The binder covers a largely hydrophobic patch on methylated-DNA--protein-cysteine methyltransferase, a DNA repair protein. A loop rich in proline and other nonpolar residues lies at its centre, flanked by helices and a second, tyrosine-bearing loop. The binder is a nanobody that meets this surface with all three CDR loops and part of its framework. All structures here are computer models, and every effect on binding is predicted from them rather than measured.

Target sequence: MKTAERVYRKLMEVPPGMVVSYGELARAAGLKNGQRAVGRIMSQNPYPVIVPCHRVVMSDGRLGGYGYGGATIKAGILESEGVRVEGGRIRDRSKMYRFPD

Starting nanobody: EVQLVESGGGVVQPGGSLRLSCAASGFTDSPYITYWYRQAAGIERELIASIFSGGITIYVDSVKGRFTISRDNSENTMYLQMNSLRAEDTGLYYCARPRLNLRDILKLLPDGLLYWGQGTLVTVSS

A model of the two together, with the target as the first chain:
């Protein structure tokens, strides 16, 4: 299974209303120190929303980039899923998803 | 039984406009998201625009400001208004929407996530 496919499969486990950090997604997909690789894979995602790269954020809650119109569009999608974004950041830490194991 | 049919392609001069349509039939619910892709000769299909159920739209940089995606939910039809057309916009244009069963989607990654239409040809030439 290709690296991008492993990342996409794990990412699709994150439900609407939750977000995950680049680092946690990398860990769950079995990538050692894979945060930059996850960032690259997210920027190349040809299936926005159905593969929910908009749910991938920084560990401190900052949205980071989004290749389909930047952080404003990312925030809009997240808010439509019930994730409040204030000043480019998700402050409700209960929204941070952690994979089992 | 499900079907996506694109129409509205044709030959147009640079700077011209076309409006593409994508009619969906046989689907039992409204799509959360629909997409337009295009494929130039010798190149893989590329995403160019999408529209979400909440009205949020996405465009790639090469078409932003020139193309407008919209949807008529009562007609189960999606549109792509293409203005200021350039020669590099020439290609086969496809609409696509997600397969509805999430369990099947997970087994089909990354290929086969979408239902596809047959495409409509857009030629931009003098």
């Amino acid at each position: 299974m290709k690296t991008a496919e492993r990342v996409y499969r794990k990412l699709m486990e994150v439900p609407p209303g939750m977000v995950v950090s680049y680092g946690e997604l990398a860990r769950a997909a079995g990538l050692k120190n894979g945060q930059r690789a996850v960032g690259r894979i997210m920027s190349q995602n040809p299936y926005p929303v159905i593969v929910p790269c908009h749910r991938v954020v920084m560990s401190d809650g900052r949205l980071g980039g989004y290749g389909y119109g930047g952080a404003t569009i990312k925030a809009g999608i997240l808010e439509s899923e019930g994730v409040r974004v204030e000043g480019g950041r998700i402050r409700d830490r209960s929204k941070m998803y952690r994979f089992p194991d | 039984e499900v079907q996506l049919v694109e129409s509205g392609g044709g030959v147009v001069q640079p700077g011209g406009s076309l409006r593409l349509s994508c009619a969906a039939s046989g689907f039992t619910d409204s799509p959360y998201i629909t997409y337009w892709y295009r494929q130039a000769a010798g190149i893989e299909r590329e995403l160019i625009a999408s529209i979400f159920s909440g009205g949020i739209t996405i465009y790639v940089d090469s078409v932003k400001g020139r193309f407008t995606i919209s949807r008529d939910n009562s007609e189960n039809t999606m549109y792509l208004q293409m203005n200021s057309l350039r020669a590099e916009d020439t290609g086969l244009y496809y609409c696509a929407r997600p397969r509805l069963n999430l369990r099947d989607i997970l087994k089909l990654l990354p290929d086969g996530l979408l239902y596809w239409g047959q495409g409509t040809l857009v030629t931009v030439s003098s």

Numbering runs sequentially along each chain and follows no antibody scheme. Residues belong to the binder unless marked as the target's.

## Trial 1: Y35D/F52E

Tyr35 in CDR1 rests on target Pro48 and hydrogen-bonds to its backbone, while Phe52 in CDR2 covers target Val49 and Ile77. Upon Y35D/F52E, the complex is predicted to form far less readily. No reliable binding pose emerges. Burying two carboxylates against a nonpolar surface is probably costly, though their effects cannot be separated.

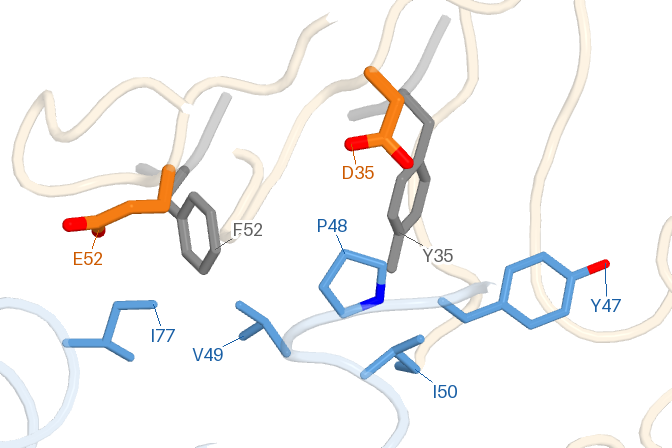
Y35D and F52E, with old side chains in gray, new ones in orange, and target Tyr47, Pro48, Val49, Ile50 and Ile77 in blue. Only one of the repeated predictions is pictured each time, with dashes for its possible hydrogen bonds; the text goes by what most predictions agree on, which may be fewer bonds.

## Trial 2: F52L/P110L

Phe52 lies against target Val49 and Ile77. Pro110 in CDR3 touches target Glu5 and makes a backbone hydrogen bond to target Tyr47. The predicted consequence of F52L/P110L is greatly strengthened binding, and both edits are kept.

Leu52 retains both partners. Leu110 gives up the hydrogen bond but fits against target Glu5, Tyr8 and Tyr47. Nearby, the Leu108 backbone bonds to target Arg9 and Leu114 reaches target Ile50, while Leu109 loses its packing against target Arg9 and Met12. Broader nonpolar contact at 110 is a plausible cause, but either edit could be responsible.

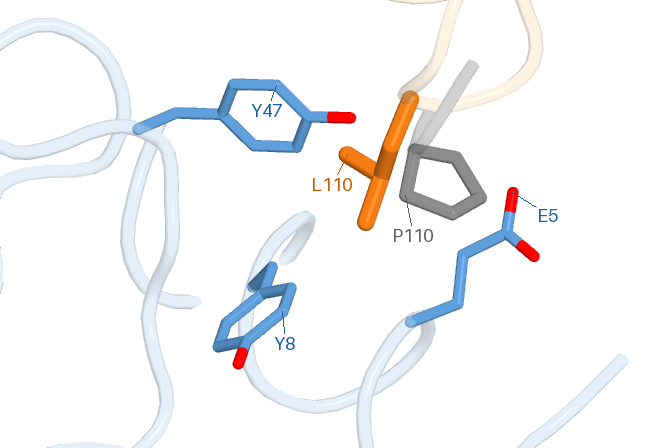
P110L beside target Glu5, Tyr8 and Tyr47.

## Trial 3: I56Q/L108Q

Ile56 in CDR2 sits on target Gly76 and Ile77, and Leu108 in CDR3 bonds through its backbone to target Arg9. For the I56Q/L108Q variant, we'd expect weaker binding than for the best design so far. Gln108 keeps its bond. Gln56 trades its packing for a hydrogen bond to the backbone of target Ile73, and Leu52 loses target Ile77. The polar bond may not repay the lost hydrophobic cover.

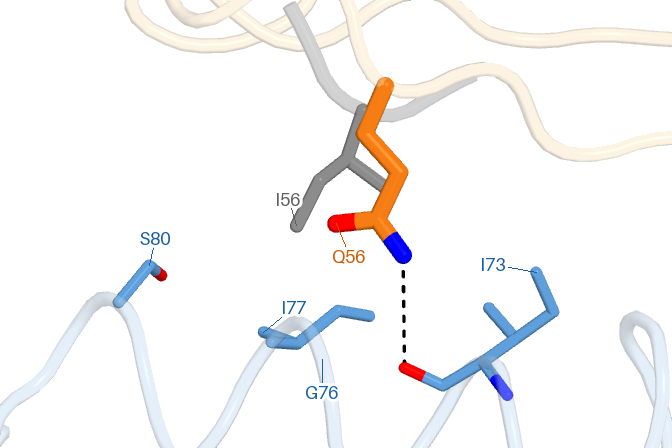
I56Q near target Ile73, Gly76, Ile77 and Ser80.

## Trial 4: I105L

Ile105 in CDR3 only grazes target Arg9 and Met12. Upon I105L, the modelled complex forms about as readily, and the edit is not kept. Leu105 makes no lasting contact, which suggests there is little to lose here.

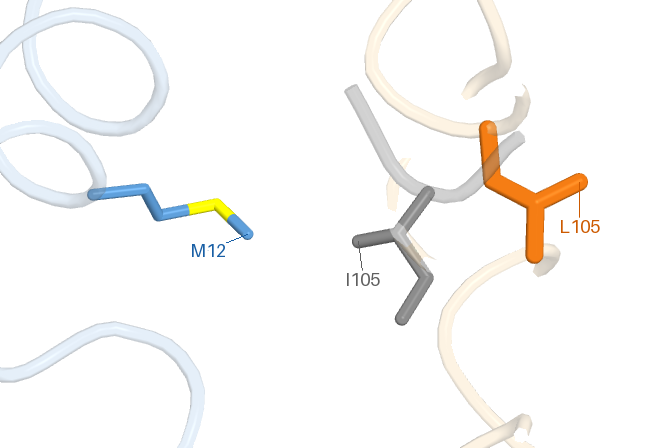
I105L with target Met12.

## Trial 5: I58V/L109Q

Ile58 in CDR2 leans on target Tyr68, and Leu109 in CDR3 brushes target Arg9. The computed consequence of I58V/L109Q is weakened binding. Val58 touches target Tyr68 and Ile73, and Gln109 stays marginal, but Ile56 comes away from target Gly76 and Ile77. The cost may lie with this disturbed neighbour.

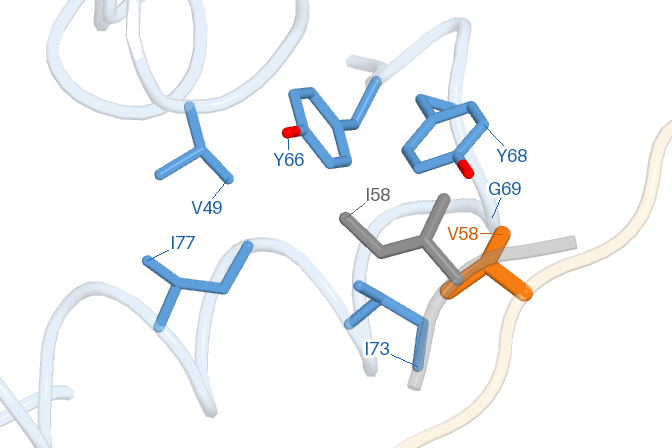
I58V among target Val49, Tyr68, Ile73 and Ile77.

## Trial 6: I58L/L113V

Ile58 contacts target Tyr68, while Leu113 in CDR3 spans target Met12 and Tyr47. For I58L/L113V, we'd expect binding to be weaker than that of the best design so far. Leu58 adds target Pro48 and Tyr35 gains target Tyr47. However, Val113 exchanges both partners for target Ile50, and Ile56 loses target Gly76. Valine may be too short to bridge helix and loop, though the pair leaves the cause open.

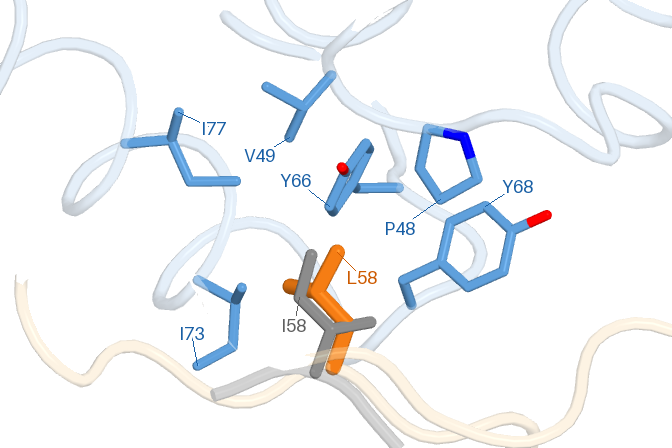
I58L among target Pro48, Tyr68, Ile73 and Ile77.

## Trial 7: L108Q/L114S

In CDR3, the Leu108 backbone bonds to target Arg9, and Leu114 covers target Tyr47 and Ile50. Upon L108Q/L114S, the complex is predicted to form much less readily. Ser114 has no stable partner, positions 106 and 108 lose their bonds to target Arg9, and Leu110 leaves target Tyr8. Despite some new contacts elsewhere, two polar replacements appear to unseat the loop.

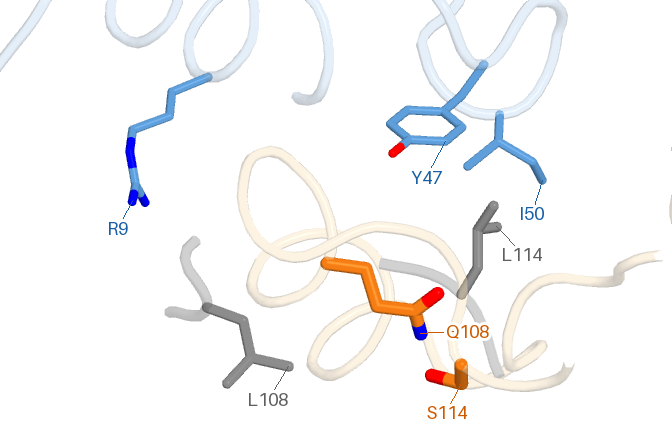
L108Q and L114S with target Arg9, Tyr47 and Ile50.

## Trial 8: N101S

Asn101 in CDR3 has no consistent contact with the target. The predicted consequence of N101S is preserved binding, and asparagine stays. Serine finds no partner either, so this exchange of small polar residues probably leaves the interface alone.

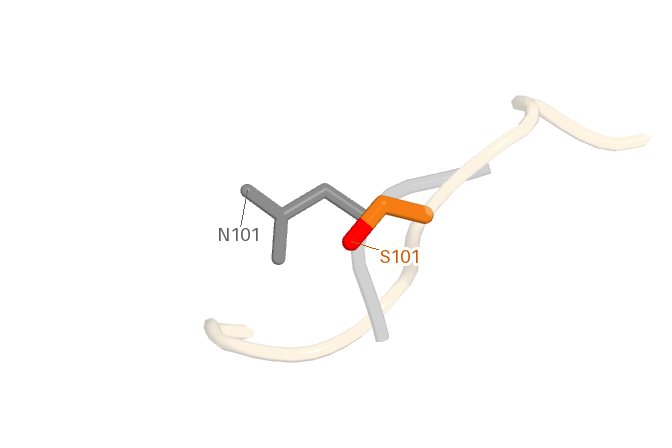
N101S, with no target residue close enough to draw.

## Trial 9: L102R

Leu102, next along CDR3, also lacks a steady partner. For L102R, we'd expect binding on par with the best design so far, which remains unchanged. Arg102 does not engage the target, and its charge can presumably stay in water.

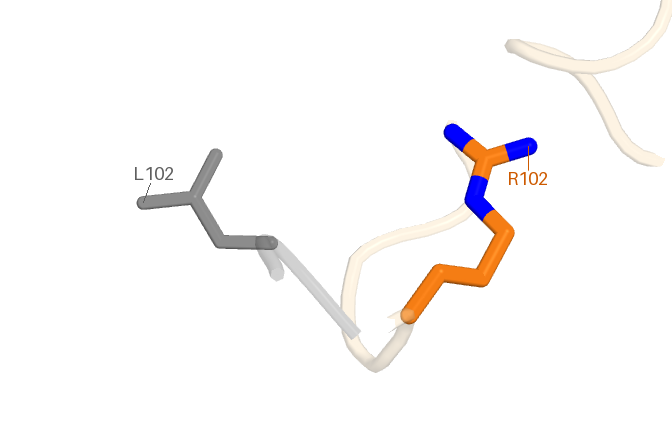
L102R, with the old binder laid onto the new pose and no target residue near enough to draw.

## Trial 10: Y35V

Tyr35 holds target Pro48 through both packing and a hydrogen bond to its backbone. Upon Y35V, the modelled complex forms far less readily. Val35 loses both interactions, and new contacts from Tyr32 and Ile33 to target Ile50 do not compensate. This lone edit suggests that tyrosine's reach and hydroxyl matter; the aspartate in trial 1 lacks them too.

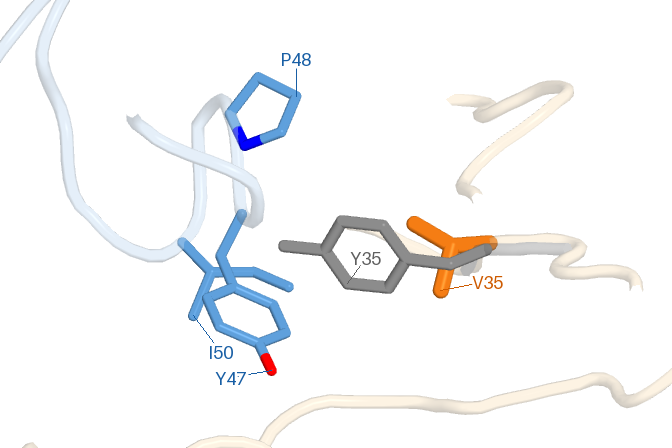
Y35V beside target Tyr47, Pro48 and Ile50.

## Trial 11: L109S

Leu109 makes only glancing contact with target Arg9. The computed consequence of L109S is strengthened binding, and the edit is carried forward. Ser109 is just as peripheral, while Leu106 loses its backbone bond to target Arg9 and Leu114 loses target Ile50. The contacts do not explain the gain. Perhaps a small polar residue suits this part of the loop.

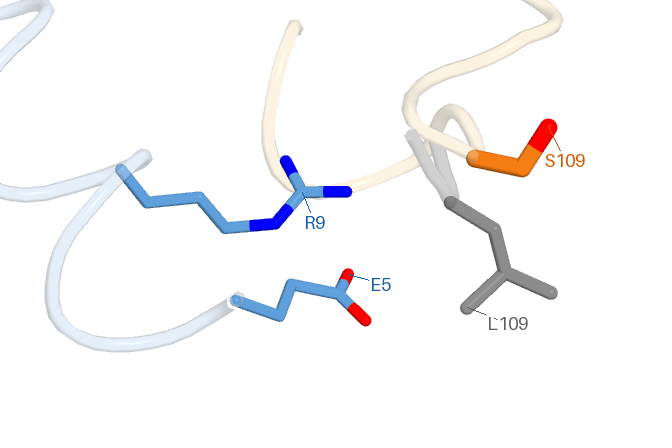
L109S near target Glu5 and Arg9.

## Trial 12: L114I

Leu114 now rests on target Tyr47. For L114I, we'd expect weaker binding than for the best design so far. Ile114 keeps that contact and framework Val60 gains target Tyr68, so no lost partner accounts for the result. Branching closer to the backbone may fit less comfortably.

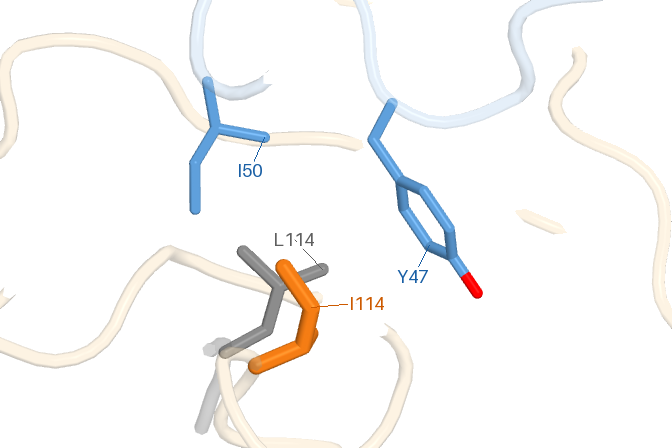
L114I with target Tyr47 and Ile50.

## Trial 13: I58Y/L102I

Ile58 lies against target Tyr68, and Leu102 now skims target Ile50. Upon I58Y/L102I, the complex is predicted to form far less readily. Tyr58 still meets target Tyr68, Ile102 has no regular partner, and Leu114 regains target Ile50. As in trial 5, Ile56 loses target Gly76 and Ile77, here perhaps because the bulky ring displaces CDR2.

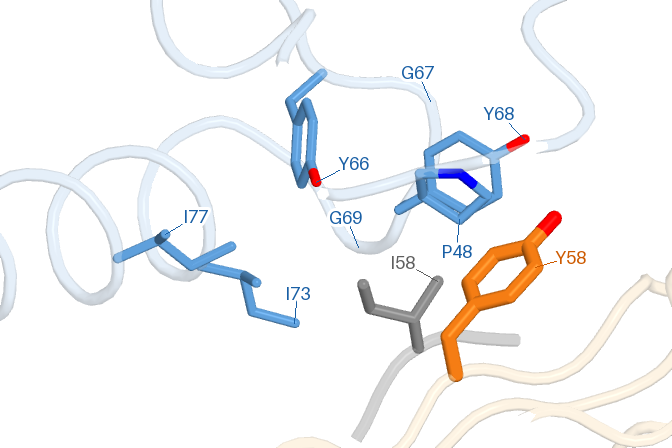
I58Y among target Pro48, Tyr66, Tyr68, Ile73 and Ile77.

## Trial 14: I105L

In the best design so far, Ile105 touches target Met12 and bonds through its backbone to target Arg9. The predicted consequence of I105L in this setting is preserved binding, and isoleucine stays. Leu105 holds neither contact, implying that they contribute little.

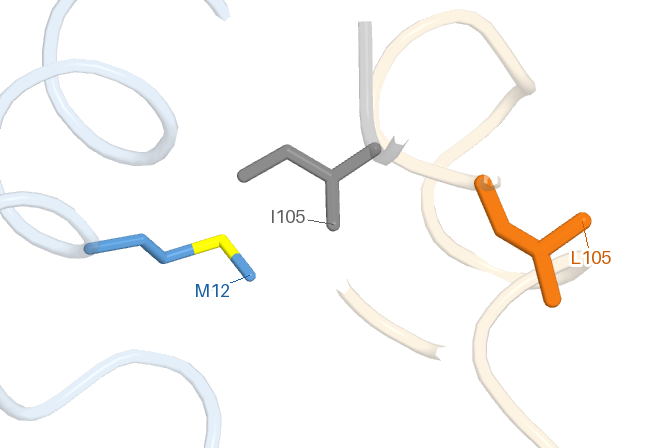
I105L alongside target Met12.

## Trial 15: I33W/L110V

Ile33 in CDR1 contacts target Val49, and Leu110 nestles against target Glu5, Tyr8 and Tyr47. For I33W/L110V, we'd expect far weaker binding than for the best design so far. The variant cannot be placed on the target with confidence. Tryptophan may crowd the central loop, or valine may fall short of leucine's partners.

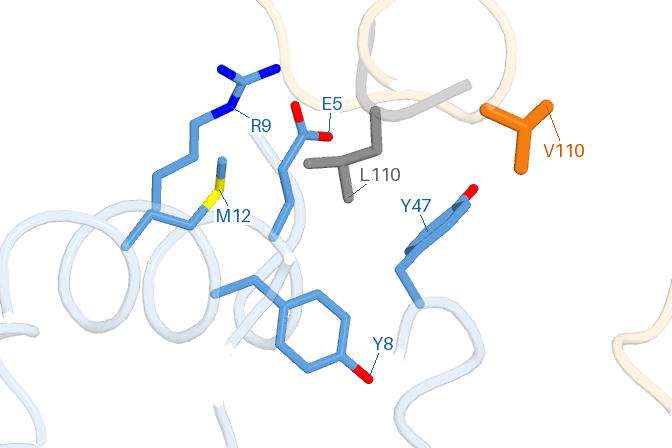
L110V laid onto the earlier design's pose, with target Glu5, Tyr8, Arg9, Met12 and Tyr47.

## Trial 16: I58L

Ile58 has target Tyr68 as its packing partner. Upon I58L, the modelled complex forms more readily, and the edit is kept. Leu58 reaches target Pro48 as well as Tyr68, with nothing lost elsewhere. Leucine's shape seems to fill this space without disturbing Ile56. That points to L113V as the likely liability in trial 6, although the designs also differ at 109.

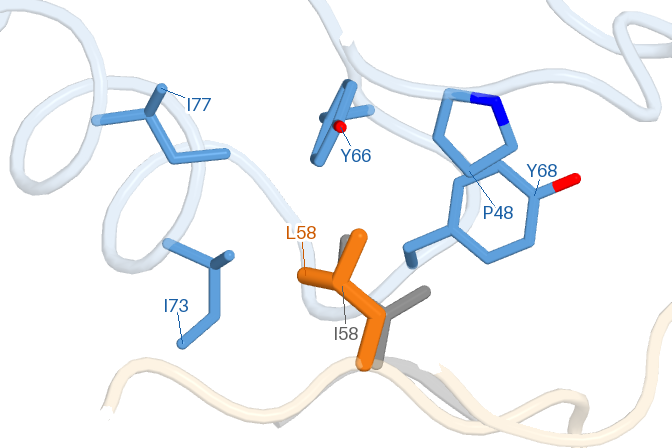
I58L with target Pro48, Tyr66, Tyr68, Ile73 and Ile77.

## Trial 17: P31S/L102R

Neither Pro31 in CDR1 nor Leu102 holds a steady target contact. The computed consequence of P31S/L102R is weakened binding. Neither replacement engages the target, so contacts offer no explanation. Since L102R alone is neutral in trial 9, a loss of proline's rigidity in CDR1 is one possibility.

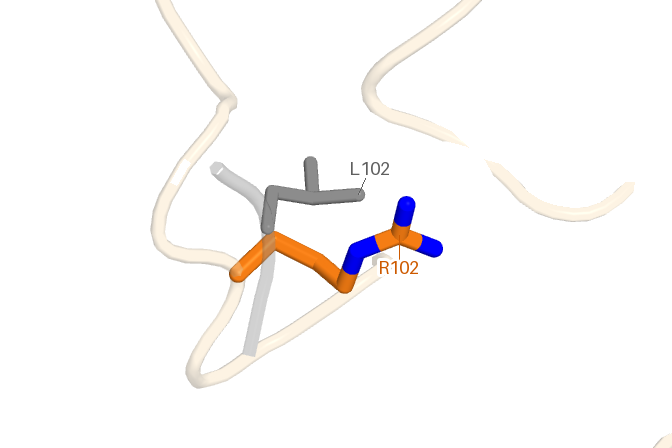
L102R, with no target residue within drawing distance.

## Trial 18: L106W

Leu106 in CDR3 lightly brushes target Arg9. For L106W, we'd expect binding on par with the best design so far, and leucine is retained. Trp106 makes the same faint contact, so its larger ring apparently finds nothing more to cover.

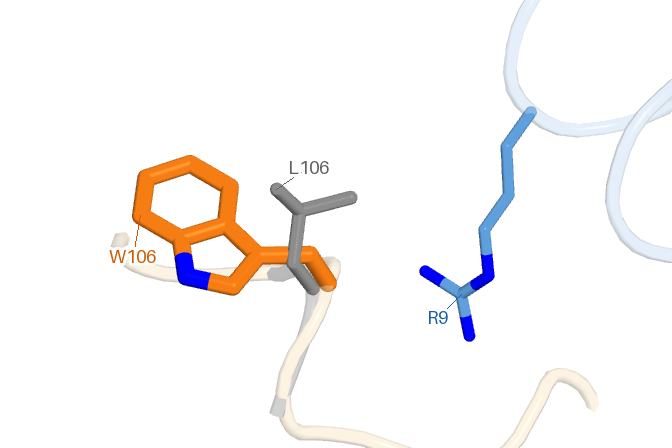
L106W near target Arg9.

## Trial 19: S50V

Ser50 in CDR2 just reaches target Pro48. Upon S50V, the complex is predicted to form less readily. Val50 gains no firmer contact, and Tyr32 loses target Val49. The branched side chain may nudge its neighbours out of place.

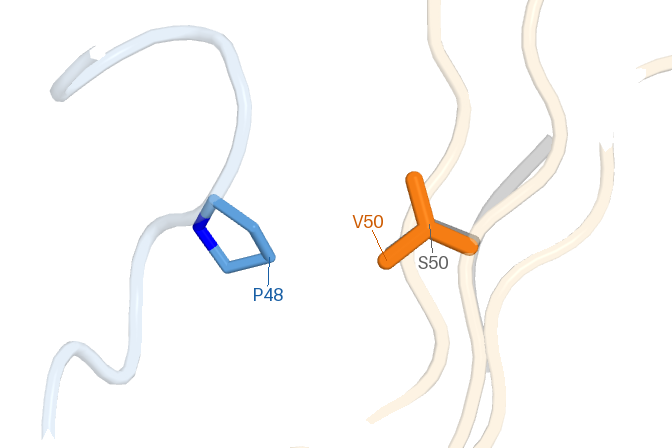
S50V beside target Pro48.

## The final design

The best design overall comes from trial 16 and carries F52L/I58L/L109S/P110L. It is predicted to bind far better than the starting nanobody, with a confidently modelled interface.

Final sequence: EVQLVESGGGVVQPGGSLRLSCAASGFTDSPYITYWYRQAAGIERELIASILSGGITLYVDSVKGRFTISRDNSENTMYLQMNSLRAEDTGLYYCARPRLNLRDILKLSLDGLLYWGQGTLVTVSS

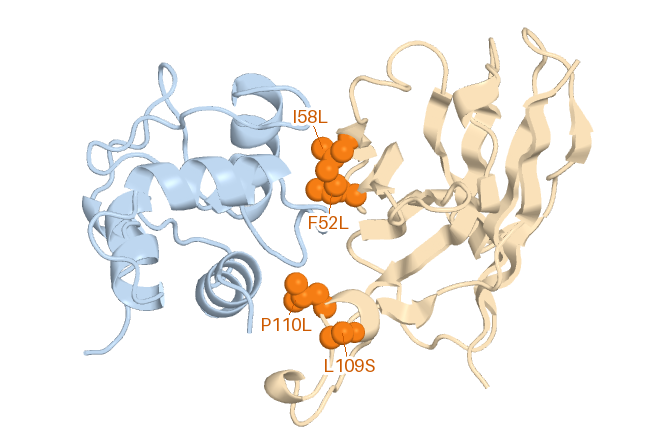
The final complex, with the target in pale blue, the binder in pale orange, and side chains that differ from the start as orange spheres.

## What this target wants

The predictions favor close nonpolar cover over the target loop from Pro46 to Ile50, secured by hydrogen bonds to its backbone. Tyr35 has the clearest support, both packing against and bonding to target Pro48. Framework Tyr37 bonds to target Pro46, while Tyr32, Ile33, Leu47 and Pro98 add cover, though none of these is tested alone.

Around that core, the models prefer medium-sized aliphatic side chains. In CDR2, these are Leu52 on target Val49 and Ile77, Ile56 on target Gly76 and Ile77, and Leu58 on target Pro48 and Tyr68. In CDR3, they are Leu110 on target Glu5, Tyr8 and Tyr47, Leu113 on target Met12, and Leu114 on target Tyr47. Shape counts as well as size, since leucine is favored over isoleucine at both 58 and 114. At the rim, serine is preferred to leucine at 109, while 101, 102, 105 and 106 tolerate the single edits tried.

The predictions disfavor valine at 35 or 50. Paired edits, whose effects are harder to assign, also argue against acidic or small polar residues in the core, glutamine at 56, bulky rings at 33 or 58, shorter side chains at 58, 110 or 113, and replacing Pro31.